# Mutating a nanobody against a Povalibacter repeat protein

Target, a putative repeat protein of the TIGR01451 family from Povalibacter (possibly a single domain of it): MKSRATSDERRAVSQKGLMAAVTLGLCLSASARAQNCIELTTTAESEQQYVNEQGKKATRLVPLDKPVPGSEVVWTITAKNTCAKAVEHVVIANPVPEHMTYVASSAMGTGTDITYSVDGKEFKAAAALTSTHDGAVQPAKPDEYRAVRWSYAASFAPGSTAFVRYRARVD

Starting binder, a 117-residue nanobody: QVQLQESGGGLVQPGGSLRLSCAASGSSISSYSMGWYRQAPGKQRELVAAIDDDGNIYYADSVKGRFTISRDNAKNTVYLQMNSLKPEDTAVYYCTAQNLDEGLNYWGQGTQVTVSS

The two are predicted to dock like this:
Amino acid sequence: MKSRATSDERRAVSQKGLMAAVTLGLCLSASARAQNCIELTTTAESEQQYVNEQGKKATRLVPLDKPVPGSEVVWTITAKNTCAKAVEHVVIANPVPEHMTYVASSAMGTGTDITYSVDGKEFKAAAALTSTHDGAVQPAKPDEYRAVRWSYAASFAPGSTAFVRYRARVD
Amino acid sequence: QVQLQESGGGLVQPGGSLRLSCAASGSSISSYSMGWYRQAPGKQRELVAAIDDDGNIYYADSVKGRFTISRDNAKNTVYLQMNSLKPEDTAVYYCTAQNLDEGLNYWGQGTQVTVSS
């Protein structure tokens, strides 16, 4: 979990904030100490469709420019282990920014397992996540997700980089 | 649940090329993010390349310009084209697949790549 400043800066608009946060990992365990040398970089981009040199439709990510309600933002978090030693049990967690809505099935982080939260505190697999409406507990819908968490199953070697991504739409 | 089988590894001289394949079965990879990790002797497993379901691609700095990841959803297969191979590319290469609905990640058994004179 990176610094609050960086998390807050992701919520509104094409903000680039340095956090670092996997200060963030399973932060109350031994891995929390190693978080200080895990560098996080967060970028906001949009997907652009274009026709490639072969005449086929393709997509690419471009810097976010002038988002409006309904714009879909691609958030990429890069975590680099600058520690001298491998870090175990690395966890990357990011809030869905205020005034944005999580896009279903958009979170990815190849080599990680992903969990979600509706309150930013309790994280569960999508199939197990619930929310309460008028006192009734029901399955949470993706548009209720307020945070995404990636758990890096392998040991995170010095100099290695993890890349995780999700999409959110501007309200 | 998806099952992954890597192939195409082997012994190659420095500067040579190899193409790795990862055949998936049990599920279509069209809704999966796919990737390659490697583990060199005595080292930790590291990300090499990833490609999401829309075709957006990501490379580790150490392989940019030399390696190309691609996917063929019709063949349920992911590839890693490795050019300009160096001795430091010697490793077991693992295919991995992440189900985008579940968030769960699956691993192949690995294929050995050895770059040596």
């Amino acid at each position: 979990m990176k610094s609050r400043a960086t998390s807050d800066e992701r919520r509104a608009v094409s903000q680039k904030g340095l956090m670092a946060a996997v200060t963030l990992g399973l932060c109350l365990s031994a891995s929390a100490r190693a978080q200080n040398c895990i560098e996080l970089t967060t970028t906001a981009e949009s997907e652009q469709q274009y026709v490639n040199e072969q005449g086929k439709k393709a997509t690419r990510l471009v810097p976010l420019d002038k988002p409006v309600p309904g714009s879909e933002v691609v958030w990429t978090i890069t975590a680099k282990n600058t520690c001298a030693k491998a870090v175990e049990h690395v966890v990357i967690a990011n809030p869905v920014p205020e005034h944005m809505t999580y896009v279903a099935s958009s979170a990815m982080g190849t080599g990680t397992d992903i969990t979600y939260s509706v309150d930013g505190k309790e994280f569960k697999a999508a199939a197990a996540l619930t929310s309460t409406h008028d006192g009734a507990v029901q399955p949470a819908k993706p548009d209720e997700y307020r945070a995404v968490r990636w758990s890096y199953a392998a040991s995170f070697a010095p100099g290695s980089t993890a890349f995780v991504r999700y999409r959110a739409r501007v309200d | 649940q998806v099952q992954l089988q890597e192939s195409g590894g082997g012994l190659v001289q420095p500067g040579g090329s190899l193409r790795l394949s990862c055949a998936a079965s049990g599920s279509s990879i069209s809704s999966y993010s796919m990737g390659w990790y490697r583990q060199a002797p005595g080292k930790q497993r590291e990300l090499v390349a990833a490609i999401d379901d829309d075709g957006n691609i990501y490379y580790a700095d150490s392989v940019k310009g030399r390696f190309t990841i691609s996917r063929d959803n019709a063949k349920n297969t992911v590839y890693l084209q490795m050019n300009s191979l160096k001795p430091e590319d010697t490793a077991v290469y693992y295919c991995t697949a992440q189900n985008l609905d579940e968030g769960l990640n699956y691993w192949g058994q690995g294929t050995q790549v050895t770059v040596s004179s």

The site centered on a target loop running from Ser105 to Thr112, rich in small residues, and on nearby strands carrying Glu47, Ile114, Tyr116, Phe163, Arg165 and Arg167. The binder's CDR3 and framework lay along the loop, while CDR2 faced the strands. Numbering is sequential along each chain and follows no antibody scheme.

All structures and changes in binding were computed, and none was measured in the lab. Each step made one mutation in the template, the best design up to that point, and was compared with it.

## CDR3 and CDR1 along the target loop

Assuming the binder acquired G103M, the complex was expected to be far less stable. Gly103 in CDR3 had formed a backbone-to-backbone hydrogen bond with target Ile114, and with methionine the binder could not be placed reliably. Such close pairing may leave little room for a side chain. The starting design remained the template.

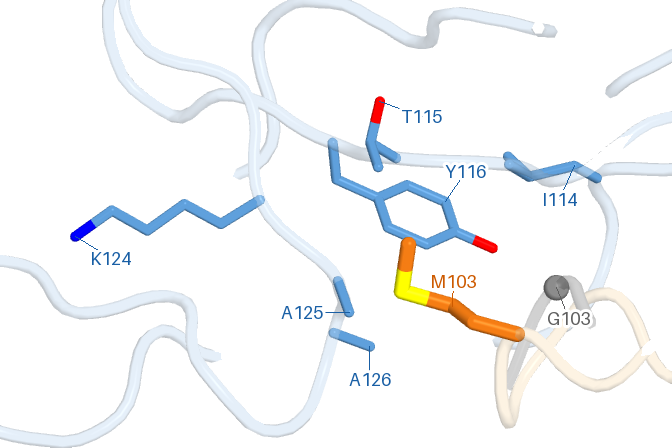
G103M overlaid on the earlier pose near target Ile114 and Tyr116, with the old side chain in gray, the new one in orange and target residues in blue. In every panel, a dashed line is a polar contact in that particular model; the discussion ignores those that don't recur across predictions.

For Q98L, the prediction was severely impaired binding, and the mutation was dropped. Binder Gln98 had rested against target Met108, Gly109 and Ile114 while hydrogen bonding to the Gly109 backbone and to both backbone and side chain of Thr112. Leucine gave no dependable pose, probably because its hydrocarbon side chain cannot replace the amide's hydrogen bonds.

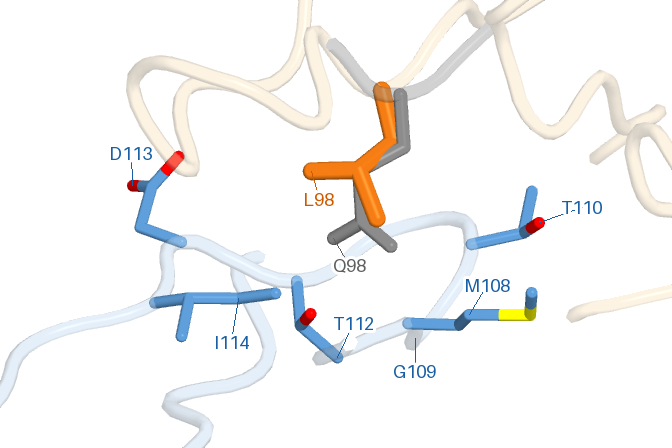
Q98L beside target Met108, Gly109, Thr112 and Ile114.

The CDR3 mutation L100S was predicted to strengthen binding, and it entered the template. Leucine had leaned on target Met108. Serine instead sat against target Ser105 and Ala107, hydrogen bonded to the Ser105 backbone, and used its own backbone to bond with target Tyr116. A compact residue seemed to let CDR3 settle closer, although binder Ser33 lost its hydrogen bond to target Thr110.

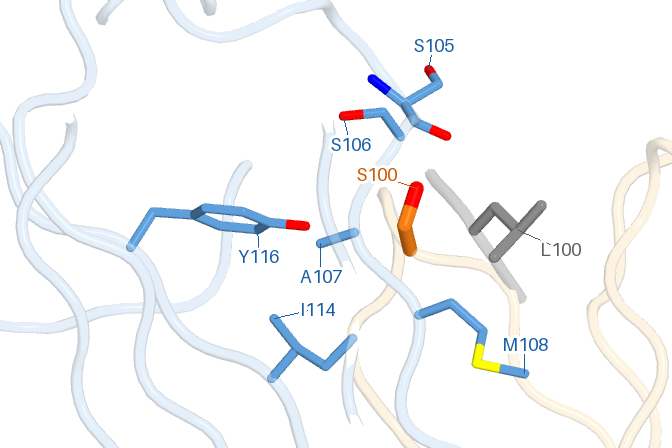
L100S with target Ser105, Ala107, Met108 and Tyr116.

With S33T in CDR1, the modelled binder underperformed the new template. Threonine touched target Met108 just as serine had, so its extra methyl found no new partner. Elsewhere, binder Asp52 lost contact with Met108 and binder Gln44 with target Ala86, suggesting a small shift in the fit. Ser33 was kept.

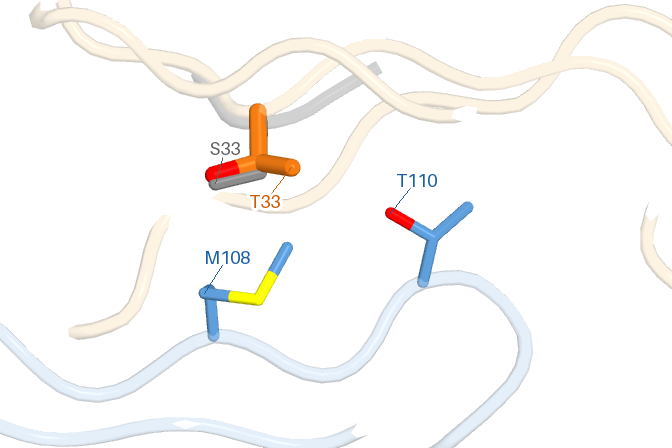
S33T next to target Met108 and Thr110.

S100T was evaluated next, and the computed effect on binding was strongly unfavorable. Threonine kept serine's packing against target Ser105 and Ala107, along with the hydrogen bonds to Ser105 and Tyr116, so the contacts did not explain the drop. Branching close to the backbone may have strained CDR3. Serine stayed.

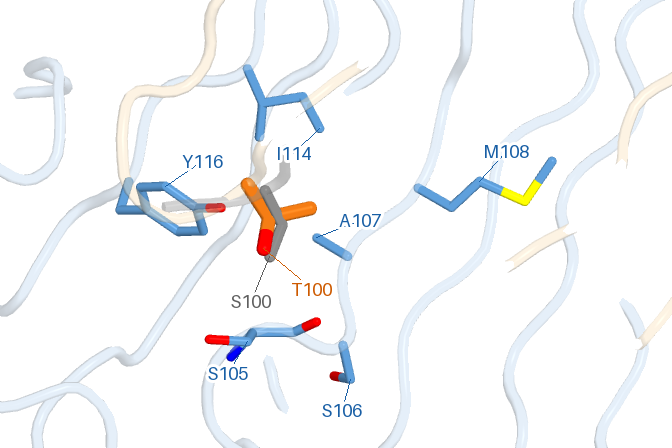
S100T with target Ser105, Ala107 and Tyr116.

The model suggested that D101A left affinity lower than before. Asp101 in CDR3 had hydrogen bonded to target Ser105, whereas alanine only grazed target Ala126. Removing the carboxylate probably cost a useful partner for the serine hydroxyl, and the template was unchanged.

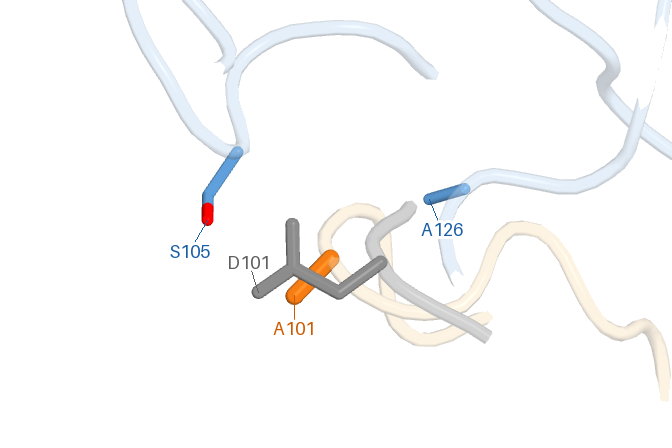
D101A near target Ser105 and Ala126.

If the binder took on N105F, the complex was predicted to be much less stable. Binder Asn105 had lain against target Gly111 and hydrogen bonded to its backbone, while its own backbone bonded to target Asp113. Phenylalanine yielded no credible pose, plausibly because a large nonpolar ring cannot satisfy exposed backbone groups. It was discarded.

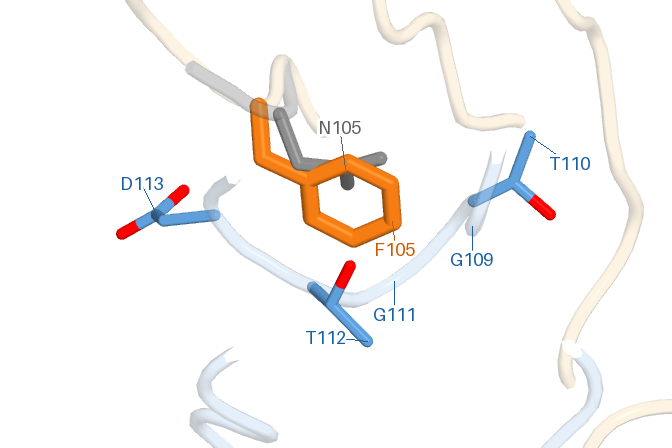
N105F overlaid on the earlier pose beside target Gly111 and Asp113.

## CDR2 beside Glu47 and Arg167

D54M came back with impaired predicted binding and was set aside. Binder Asp54 had occupied a mixed environment, forming a salt bridge with target Arg167 but lying near the like charge of target Glu47. Methionine removed both interactions and made only a backbone hydrogen bond to target Thr59, while binder Gln44 left target Ala86. Relieving the repulsion apparently did not make up for losing hold of the arginine.

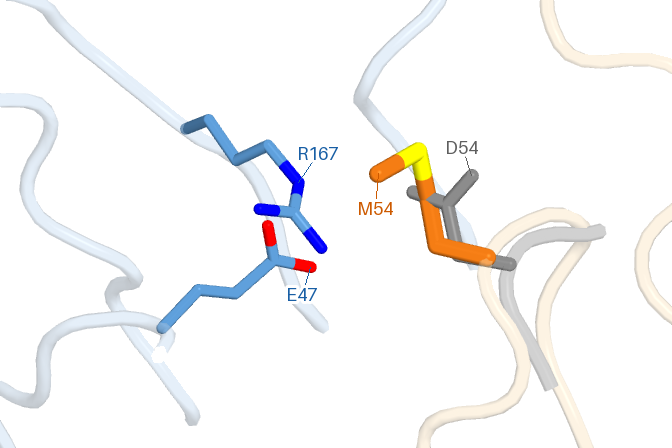
D54M near target Glu47 and Arg167.

## Around the loop tip and its flanks

The CDR1 mutation S33L was predicted to weaken binding greatly. Leucine extended serine's contact with target Met108 to Gly109 and Thr110, and binder Leu47 also reached Thr110. Since threonine had fared poorly here too, added bulk may have crowded the target loop despite the extra contacts. The template kept serine.

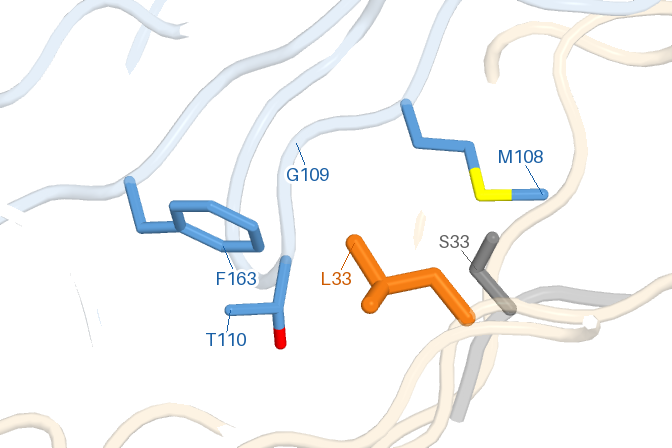
S33L with target Met108, Gly109 and Thr110.

With N105E in place, the binder appeared in the model to fall far below the template. Where asparagine had bonded to target Gly111 and Asp113, no reliable arrangement emerged. Glutamate is longer, cannot donate a side-chain hydrogen bond and would bring negative charge near Asp113. Together with phenylalanine, it pointed to a need for a small neutral amide, which was retained.

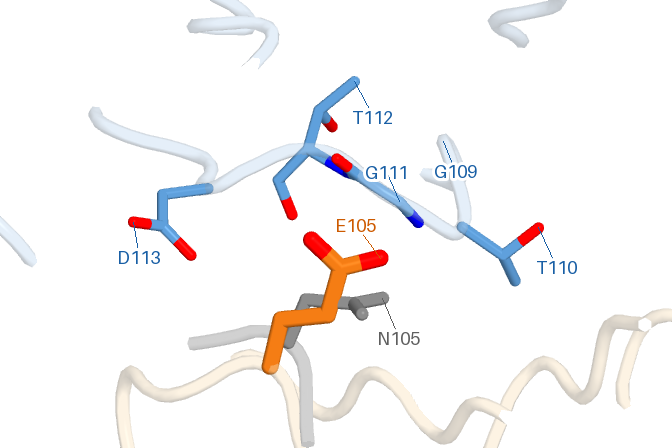
N105E overlaid on the earlier pose beside target Gly111 and Asp113.

For T96I, at the base of CDR3, the predicted effect was unfavorable. Threonine had only brushed target Thr110 and Gly111, and isoleucine pressed more firmly on Thr110. However, binder Asn105 traded its bond to target Asp113 for one to the Thr112 backbone, binder Ser100 stopped packing against target Ser105, and binder Gln44 left target Ala86. The larger residue seemingly disturbed the surrounding fit, so Thr96 stayed.

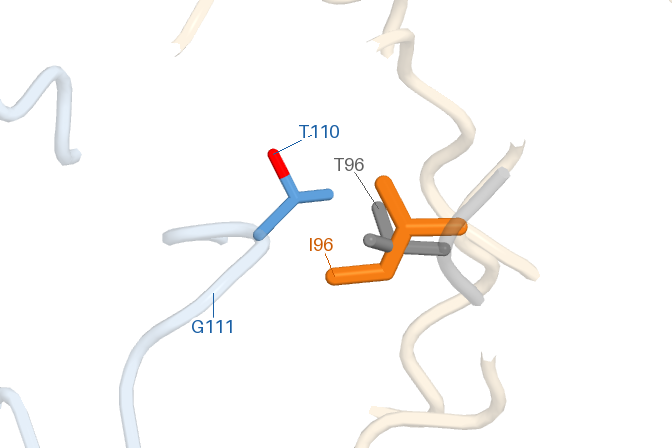
T96I against target Thr110 and Gly111.

The model put affinity far lower after G103A, which was rejected. Even a single methyl, on the residue that had paired with the target Ile114 backbone, left the binder without a trustworthy pose. Either space was very tight or CDR3 needed backbone angles that only glycine adopts easily.

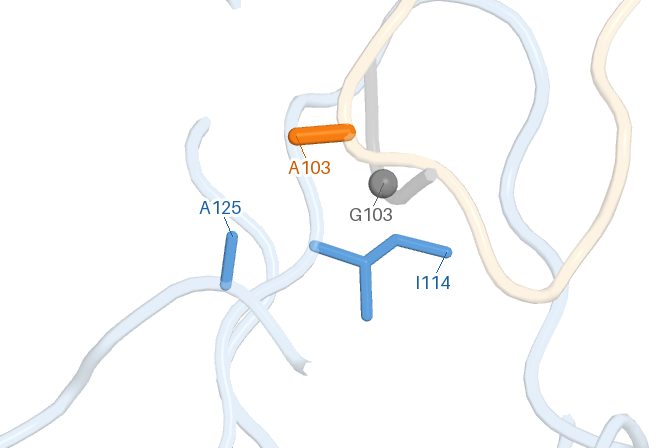
G103A near target Ile114 and Ala125.

Given S100P, the complex was expected to be about as stable as before, so serine was retained. Proline kept the contact with target Ser105 and the backbone bond to Tyr116, but lost the Ser105 hydrogen bond and the Ala107 contact. Binder Asn105 gained packing on target Thr110 and a bond to the Thr112 backbone, while binder Gln44 left target Ala86. With proline tolerated and threonine not, shape probably mattered more here than a hydroxyl.

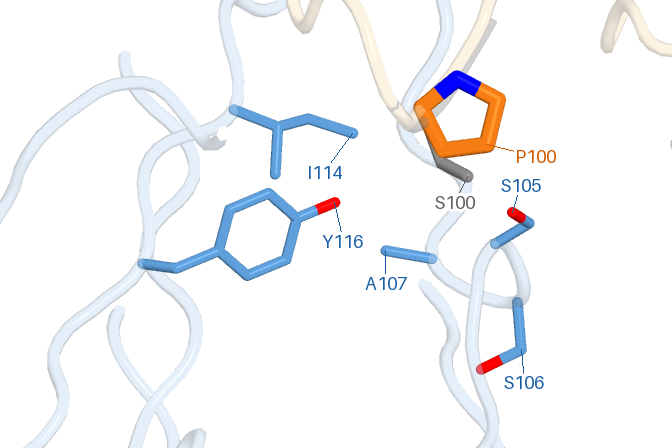
S100P with target Ser105, Ala107 and Tyr116.

## The Phe163 face and the neighboring loop

For Y58M in CDR2, predicted binding was essentially unaltered. Tyrosine had packed against target Phe163. Methionine kept that contact and reached target Met108 and Arg165, while binder Leu47 also met Phe163. The aromatic ring thus seemed dispensable, but broader packing brought no clear gain, and the template stood.

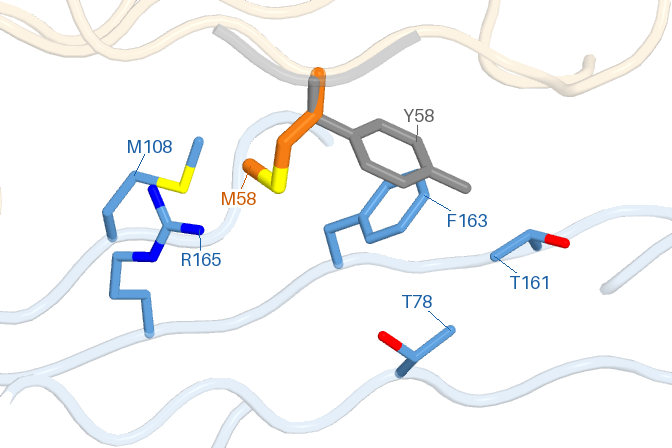
Y58M with target Met108, Phe163 and Arg165.

The CDR1 mutation G35Q was predicted to weaken binding drastically and was not kept. Binder Gly35 had made only glancing contact with target Thr110, yet glutamine left the binder's placement uncertain. The missing side chain probably provided room for the tip of the target loop.

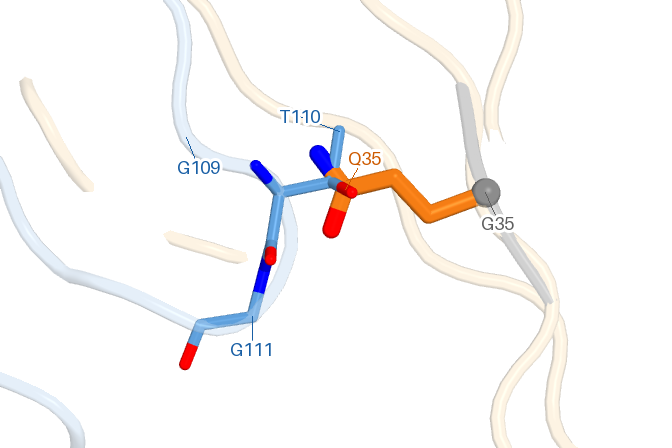
G35Q overlaid on the earlier pose beside target Gly109, Thr110 and Gly111.

With Y58D in place, the binder was predicted to outbind the template, and the mutation was carried forward alongside L100S. Aspartate still touched target Phe163, as tyrosine had, and added a salt bridge with target Arg165. Binder Leu47 again gained contact with Phe163. Because methionine had produced that same Leu47 contact without a clear benefit, the charge pair was the likelier cause.

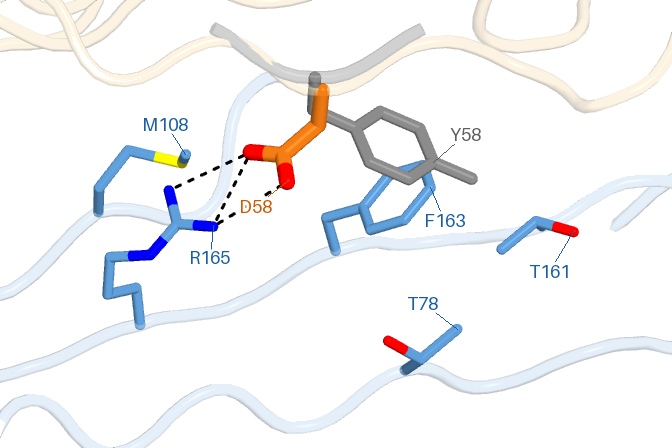
Y58D with target Phe163 and Arg165.

## The Ile114 strand and the Arg167 edge

When G103N was evaluated, the computed verdict was strongly unfavorable, and glycine stayed. The backbone pairing with target Ile114 again gave way to an unreliable pose. Asparagine can mimic some of glycine's unusual backbone angles, but it fared like alanine and methionine, suggesting that this position had no tolerance for a side chain.

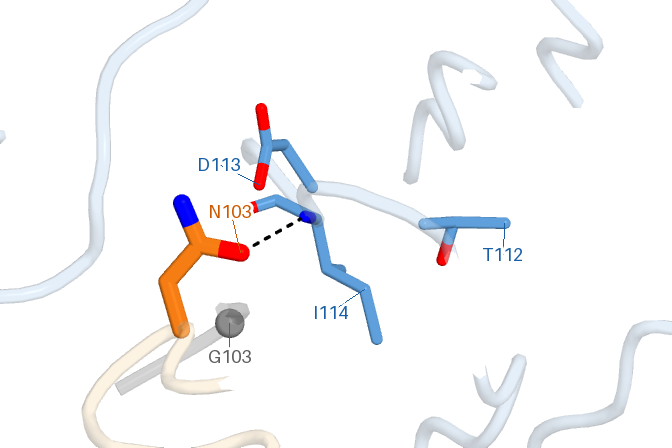
G103N near target Thr112, Asp113 and Ile114.

The model suggested that D54Y left affinity higher than before, and it joined the template. Tyrosine gave up the salt bridge to target Arg167 and the repulsion from target Glu47, packing instead against Arg167 and target Ser106. Binder Gln98 gained a hydrogen bond to the target Thr110 backbone, while binder Ser33 lost contact with target Met108. Methionine had also removed the charge, so the advantage probably came from the ring, whose flat face suits an arginine side chain.

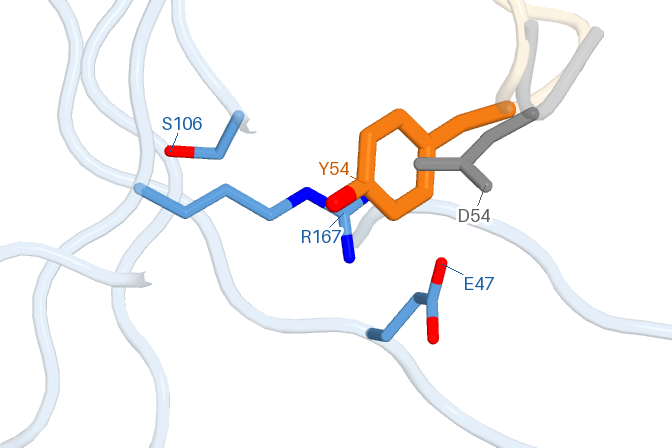
D54Y with target Glu47, Ser106 and Arg167.

## What this target wants from a binder

The best design was D54Y/Y58D/L100S, which had a confidently modelled interface and was predicted to bind far better than the starting nanobody.

Final sequence: QVQLQESGGGLVQPGGSLRLSCAASGSSISSYSMGWYRQAPGKQRELVAAIDDYGNIDYADSVKGRFTISRDNAKNTVYLQMNSLKPEDTAVYYCTAQNSDEGLNYWGQGTQVTVSS

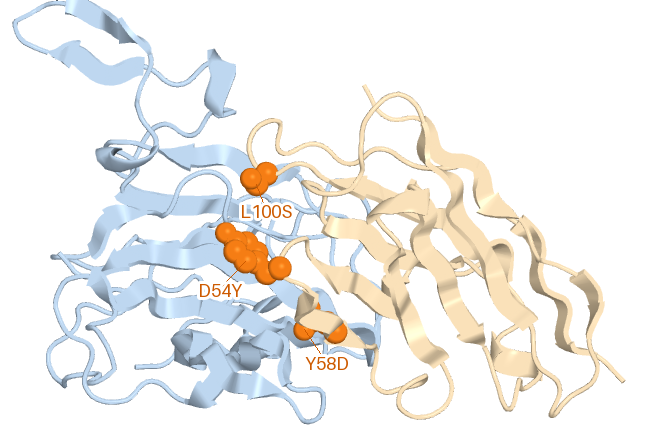
The final complex, with the target in pale blue, the binder in pale orange and the side chains of D54Y/Y58D/L100S as orange spheres.

Along the target loop, the predictions favored precise hydrogen bonding and little bulk. The amides of binder Gln98 and Asn105 addressed the target backbone from Gly109 to Thr112, and binder Gly103 paired with target Ile114. Near target Ser105, the preference was for aspartate at binder position 101 and serine at 100, where proline did about as well. Framework Tyr37 and Trp107 of the binder also lay against the loop tip, but were never varied.

On the strands, the predictions favored a different partner for each target arginine: aspartate at binder position 58 to pair with Arg165, and tyrosine at 54 to pack against Arg167 without placing an acid beside Glu47. In the final model, binder Asp52 also bridged to Arg165, binder Asp61 paired with target Lys80, and binder Leu47 rested on target Phe163, though these positions were untested.

The predictions argued against any side chain at binder position 103, larger residues at 33, 35 and 96, and threonine or leucine at 100. They also disfavored replacing the amides at 98 and 105, removing the carboxylate at 101, or putting methionine at 54. Added hydrophobic contact alone was a poor guide to predicted binding on this surface.